Biochemist: How can an antibody grip a surface where greasy side chains lie among acids, bases and exposed strand backbone? That is the problem posed by the bacterial ribosomal processing cysteine protease Prp.

The target: MINIAIERDKGGRIVAFRVRGHAGYATYGKDIVCAAVSALTQAAIIGLEEYLALEPTVVIEPGLLECTLKERPEGLAAQVDAILETMLLGLGGVAAEYPDCVCIIEGEVD

The starting Fv, numbered sequentially along each chain: VH: QVQLVQSGAEVKKPGASVKVSCKAFGYTYRRHYIHWVRQAPGQGLEWVGWINMRFGKTNYAQKFQGRVTMTRDTSISTAYMELSRLRSDDTAVYYCARPTLGSLALAIWGQGTMVTVSS VL: DIQMTQSPSSVSASVGDRVTIACRASESISDDLNWYQQRPGKAPQLLIYAADTLESGVPSRFSGSGSGTDFTLTINSLQPEDFATYYCQQDYTARFTFGGGTKLEIK

Structural biologist: Every structure and effect here is predicted, with no measured binding behind it. Each round is compared with the incumbent, the best design so far.

Biochemist: Does heavy-chain L101F + light-chain Y92V make predicted binding more or less avid?

Structural biologist: Far less avid, as modelled. Heavy-chain Leu101 lies against target Ala5 and the Ile105 to Gly107 stretch, while light-chain Tyr92 pairs its backbone with target Met1. The variant cannot be placed reliably, and this round cannot apportion blame.

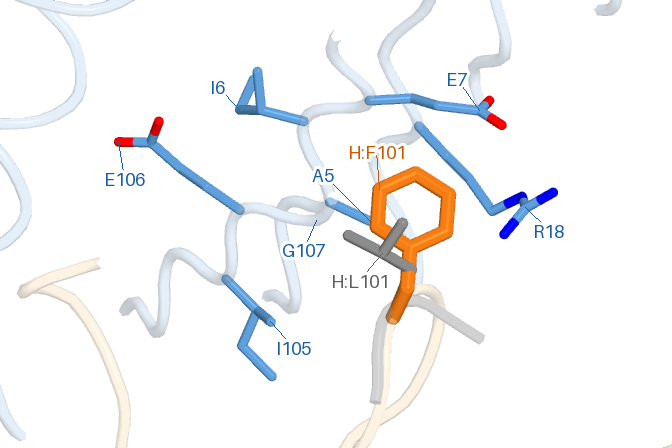
Heavy-chain L101F near target Ala5, Arg18 and Ile105, with the old side chain gray, the new orange and target residues blue. Dashes in these pictures mark polar contacts in a single prediction; the text counts only contacts that most of the models share.

Biochemist: Is heavy-chain H32Y deleterious?

Structural biologist: Yes, severely, by prediction. This CDR-H1 histidine has no persistent target contact, and the variant's pose is uncertain, so contacts leave the loss unexplained.

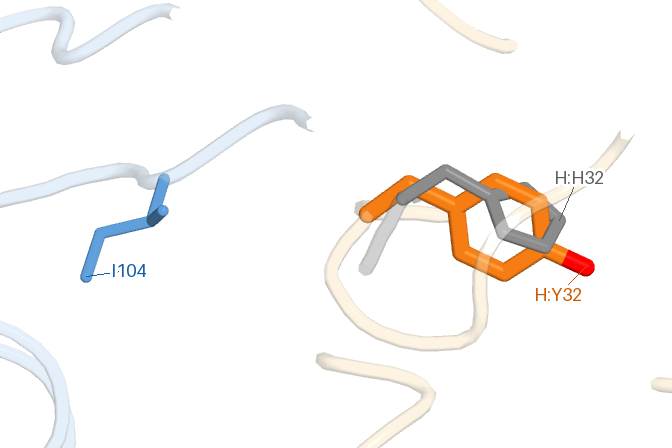
Heavy-chain H32Y beside target Ile104.

Biochemist: Does heavy-chain R31Q help or hurt?

Structural biologist: It is predicted to hurt. The arginine rests against target Leu88 and Ile104 and holds Glu106 through a backbone hydrogen bond and a salt bridge. Glutamine is shorter and uncharged, which may matter, but there is no trustworthy pose to inspect.

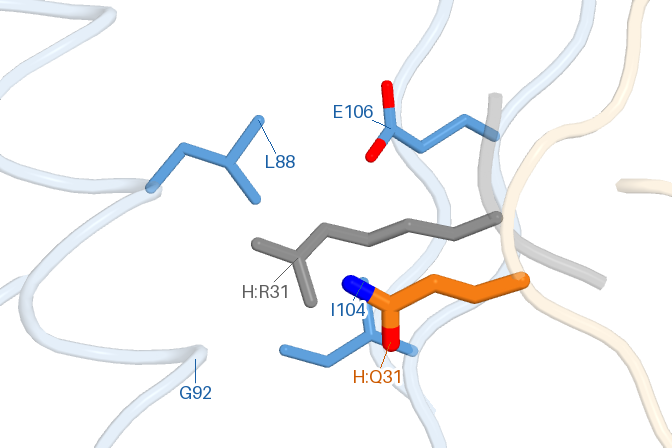
Heavy-chain R31Q with target Leu88, Ile104 and Glu106.

Biochemist: Should light-chain A94I bind more or less avidly?

Structural biologist: Much less avidly, the prediction says. The CDR-L3 alanine sits against target Asp100. A bulky, branched hydrocarbon may crowd that acid, though the new geometry is unresolved.

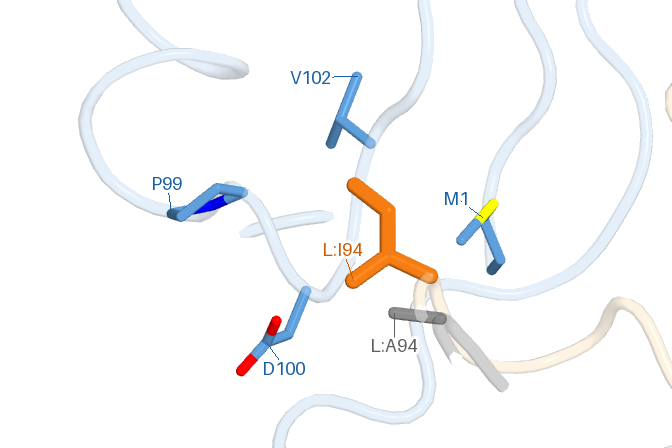
Light-chain A94I with target Met1, Pro99 and Asp100.

Biochemist: Is heavy-chain R31M detrimental?

Structural biologist: Yes, the computed loss is large, and no dependable pose emerges. Methionine is long and flexible, but that apparently cannot replace arginine's combination of packing and polar bonding to target Glu106.

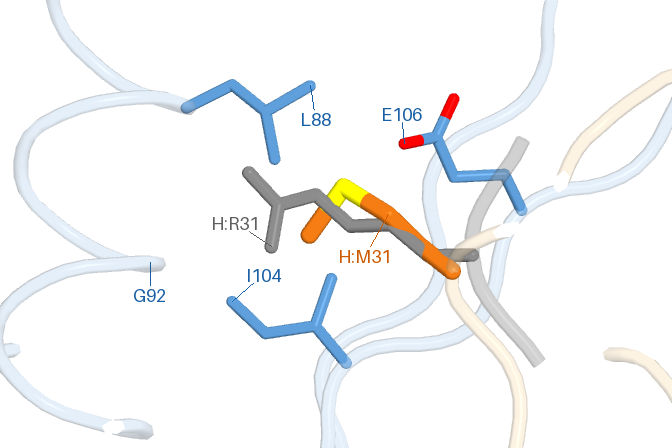
Heavy-chain R31M with target Leu88, Ile104 and Glu106.

Biochemist: Does heavy-chain N59L + L104H help or hurt?

Structural biologist: It hurts badly in the prediction, leaving the placement uncertain. The asparagine hydrogen-bonds to target Asp100, which a leucine side chain cannot do. Heavy-chain Leu104 nestles against target Met1, Asn3 and Cys103, where histidine may be too polar. Either mutation could be responsible.

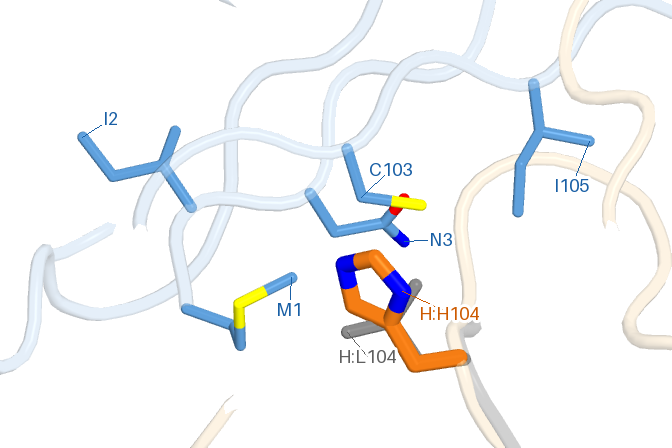
Heavy-chain L104H, superimposed on the earlier design's pose, with target Met1, Asn3 and Cys103.

Biochemist: Is heavy-chain G102K expected to bind more or less avidly?

Structural biologist: Far more avidly, by prediction, and it replaces the start as incumbent. The CDR-H3 glycine's backbone hydrogen bond to target Arg20 gives way to a lysine that only grazes Arg18. Elsewhere, heavy-chain Tyr29 reaches target Ile105, and heavy-chain Arg30 pairs backbones with target Glu106. The benefit may therefore come from how the loops settle against that strand.

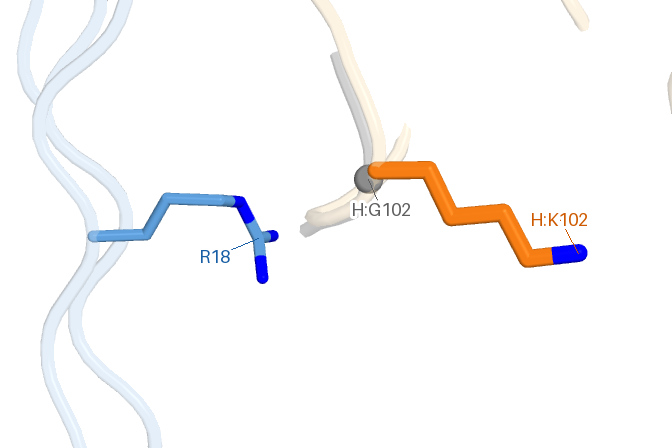
Heavy-chain G102K beside target Arg18.

Biochemist: On that background, is heavy-chain L101F alone deleterious?

Structural biologist: Yes, strongly, as computed. Phenylalanine keeps the backbone bond to target Arg18 and trades packing against Glu106 for Ala5 and Glu7. Despite some gains elsewhere, both CDR-H1 contacts just acquired disappear. I infer that the larger ring disturbs the neighbouring loop's fit.

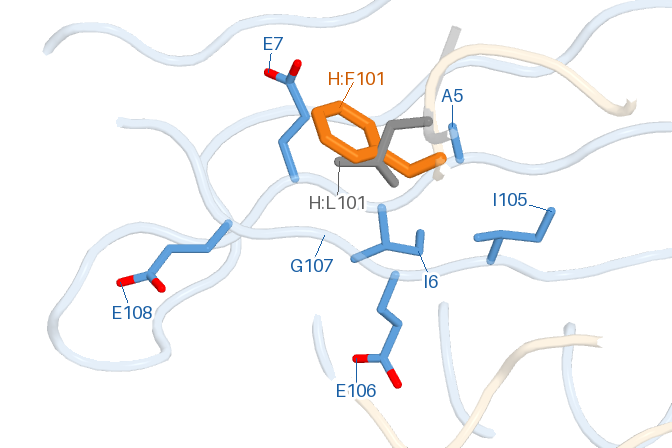
Heavy-chain L101F with target Ala5, Glu7 and Ile105.

Biochemist: Does heavy-chain R54Y help or hurt?

Structural biologist: It helps predicted binding and is carried forward. Neither residue at this CDR-H2 position touches the target consistently. However, heavy-chain Tyr29 shifts from target Ile105 to Arg8 and Glu108, heavy-chain Arg31 meets target Leu88, and heavy-chain Arg30 leaves target Arg8. Separating those two positive charges may contribute.

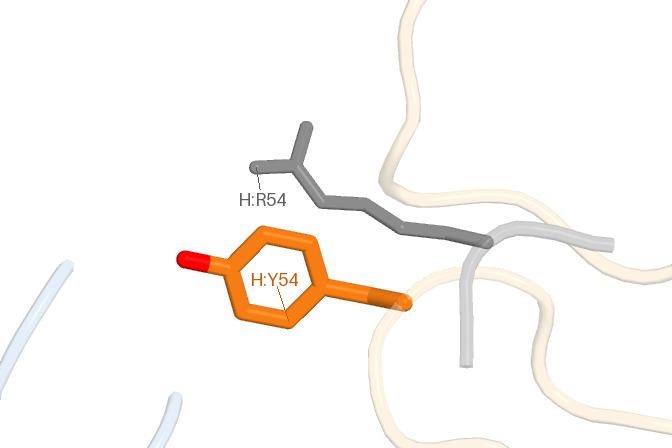
Heavy-chain R54Y, with no target residue near enough to draw.

Biochemist: Would heavy-chain F55N bind more or less avidly?

Structural biologist: About equally, as modelled, so the incumbent stays. The phenylalanine covers Gly92 and Ala96 on the target helix, and asparagine gives up both contacts. That patch seems to contribute little.

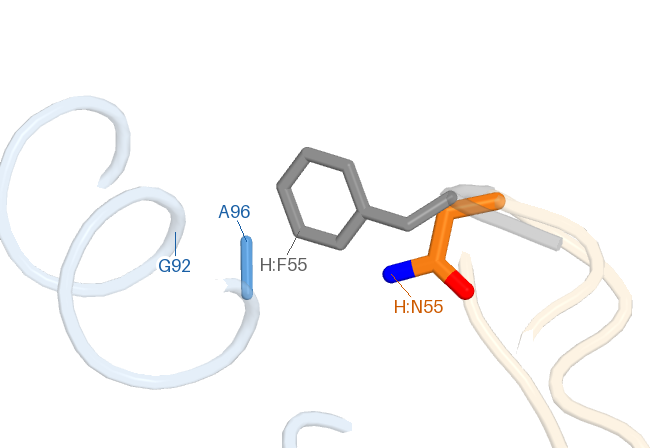
Heavy-chain F55N with target Gly92 and Ala96.

Biochemist: Is heavy-chain H32Y deleterious in this incumbent?

Structural biologist: No, it is predicted to be neutral and is not kept. Either ring just brushes target Ile104, while heavy-chain Arg31 regains its salt bridge to target Glu106. The same mutation is costly in the starting design, so tolerance evidently depends on background.

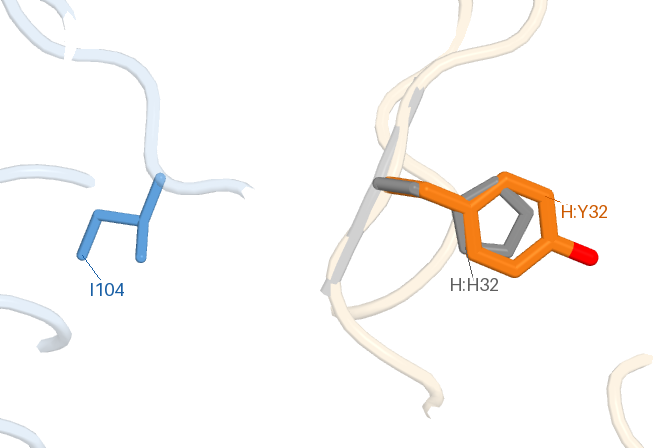
Heavy-chain H32Y next to target Ile104.

Biochemist: Does heavy-chain N59R help or hurt?

Structural biologist: Neither, by prediction, and asparagine stays. Arginine replaces the hydrogen bond to target Asp100 with a salt bridge and leans on Pro99 and Asp100. The cost of desolvating and ordering a long charged side chain may cancel the gain.

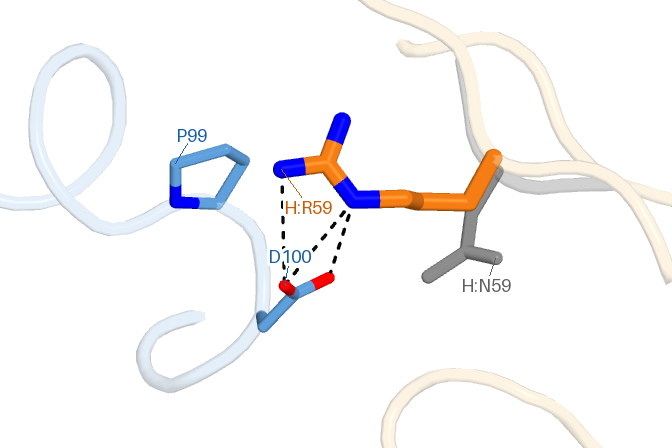
Heavy-chain N59R with target Pro99 and Asp100.

Biochemist: Should heavy-chain Y29G + L101V bind more or less avidly?

Structural biologist: More avidly, as computed, making it the incumbent. Glycine surrenders tyrosine's broad packing and merely skims target Glu106. Valine loses target Ala5 but keeps Ile105 through Gly107 and the backbone bond to Arg18. Meanwhile, heavy-chain Tyr27 meets target Glu108, and salt bridges join heavy-chain Arg31 to target Glu106 and light-chain Asp32 to target Arg20. Smaller side chains may let their neighbours seat better, but neither mutation can take individual credit.

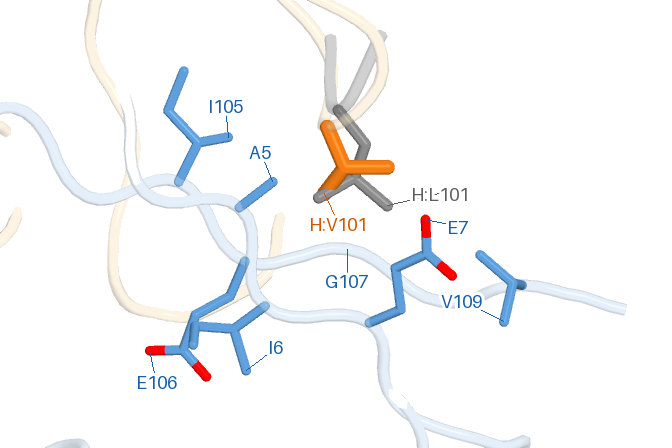
Heavy-chain L101V with target Ala5, Ile105 and Gly107.

Biochemist: Is heavy-chain R31Y detrimental?

Structural biologist: No, the predicted effect is neutral, and arginine stays. Tyrosine loses the salt bridge but preserves the packing and backbone pairing, adding contact with target Gly92 and another hydrogen bond to Glu106. Packing plus hydrogen bonding may substitute for charge, although the glutamine and methionine results come from a different background.

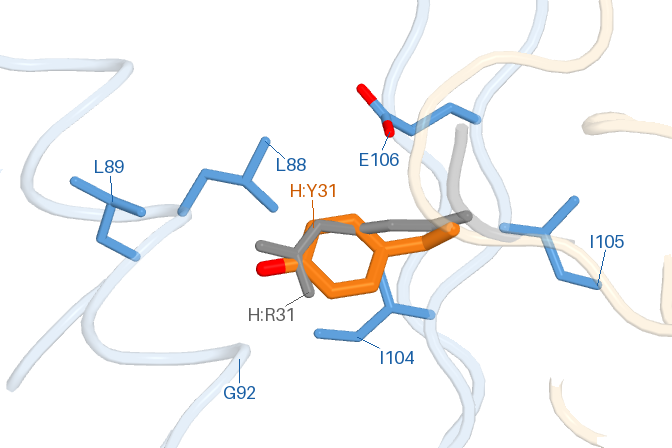
Heavy-chain R31Y with target Leu88, Gly92, Ile104 and Glu106.

Biochemist: Does heavy-chain F55W + light-chain A50L help or hurt?

Structural biologist: Neither, as modelled, so the pair is dropped. Tryptophan keeps target Ala96 but loses Gly92. Leucine presses against target Arg20, which alanine scarcely reaches, while the salt bridge from light-chain Asp32 disappears. These changes may offset one another.

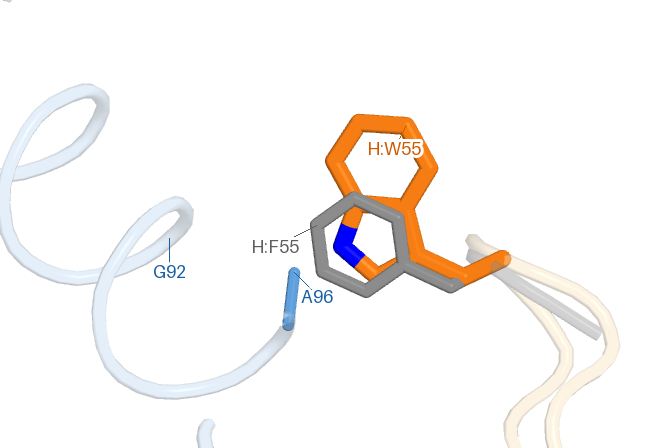
Heavy-chain F55W with target Gly92 and Ala96.

Biochemist: Which design is best overall?

Structural biologist: Heavy-chain Y29G + R54Y + L101V + G102K, with a confidently modelled interface and far better predicted binding than the start.

Its sequence: VH: QVQLVQSGAEVKKPGASVKVSCKAFGYTGRRHYIHWVRQAPGQGLEWVGWINMYFGKTNYAQKFQGRVTMTRDTSISTAYMELSRLRSDDTAVYYCARPTVKSLALAIWGQGTMVTVSS VL: DIQMTQSPSSVSASVGDRVTIACRASESISDDLNWYQQRPGKAPQLLIYAADTLESGVPSRFSGSGSGTDFTLTINSLQPEDFATYYCQQDYTARFTFGGGTKLEIK

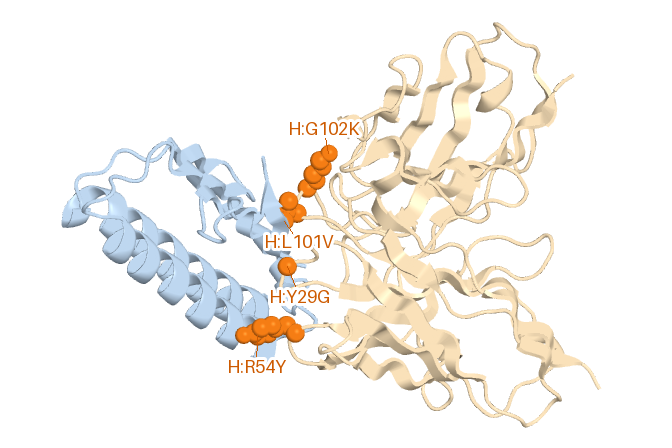
The final complex, with the target pale blue, the binder pale orange and side chains differing from the start as orange spheres.

Biochemist: What does this target want from a binder?

Structural biologist: The predictions favor a close fit along the target strand from Cys103 to Glu108. Heavy-chain position 31 pairs backbones with it and accepts arginine or tyrosine. Heavy-chain position 101 suits aliphatic valine or leucine, with further packing from heavy-chain Tyr27, Tyr33, Pro99 and Leu104. Heavy-chain Lys102 and Tyr54 are favored, apparently indirectly.

Around that core, target Asp100 pairs with a hydrogen-bond donor at heavy-chain 59 and small light-chain Ala94. Target Arg20 meets light-chain Asp31 and Asp32, and target Met1 meets the backbone of light-chain Tyr92. Heavy-chain 55 is permissive.

The predictions disfavor phenylalanine at heavy-chain 101 and, at least in the starting background, glutamine or methionine at heavy-chain 31, isoleucine at light-chain 94, and heavy-chain N59L + L104H.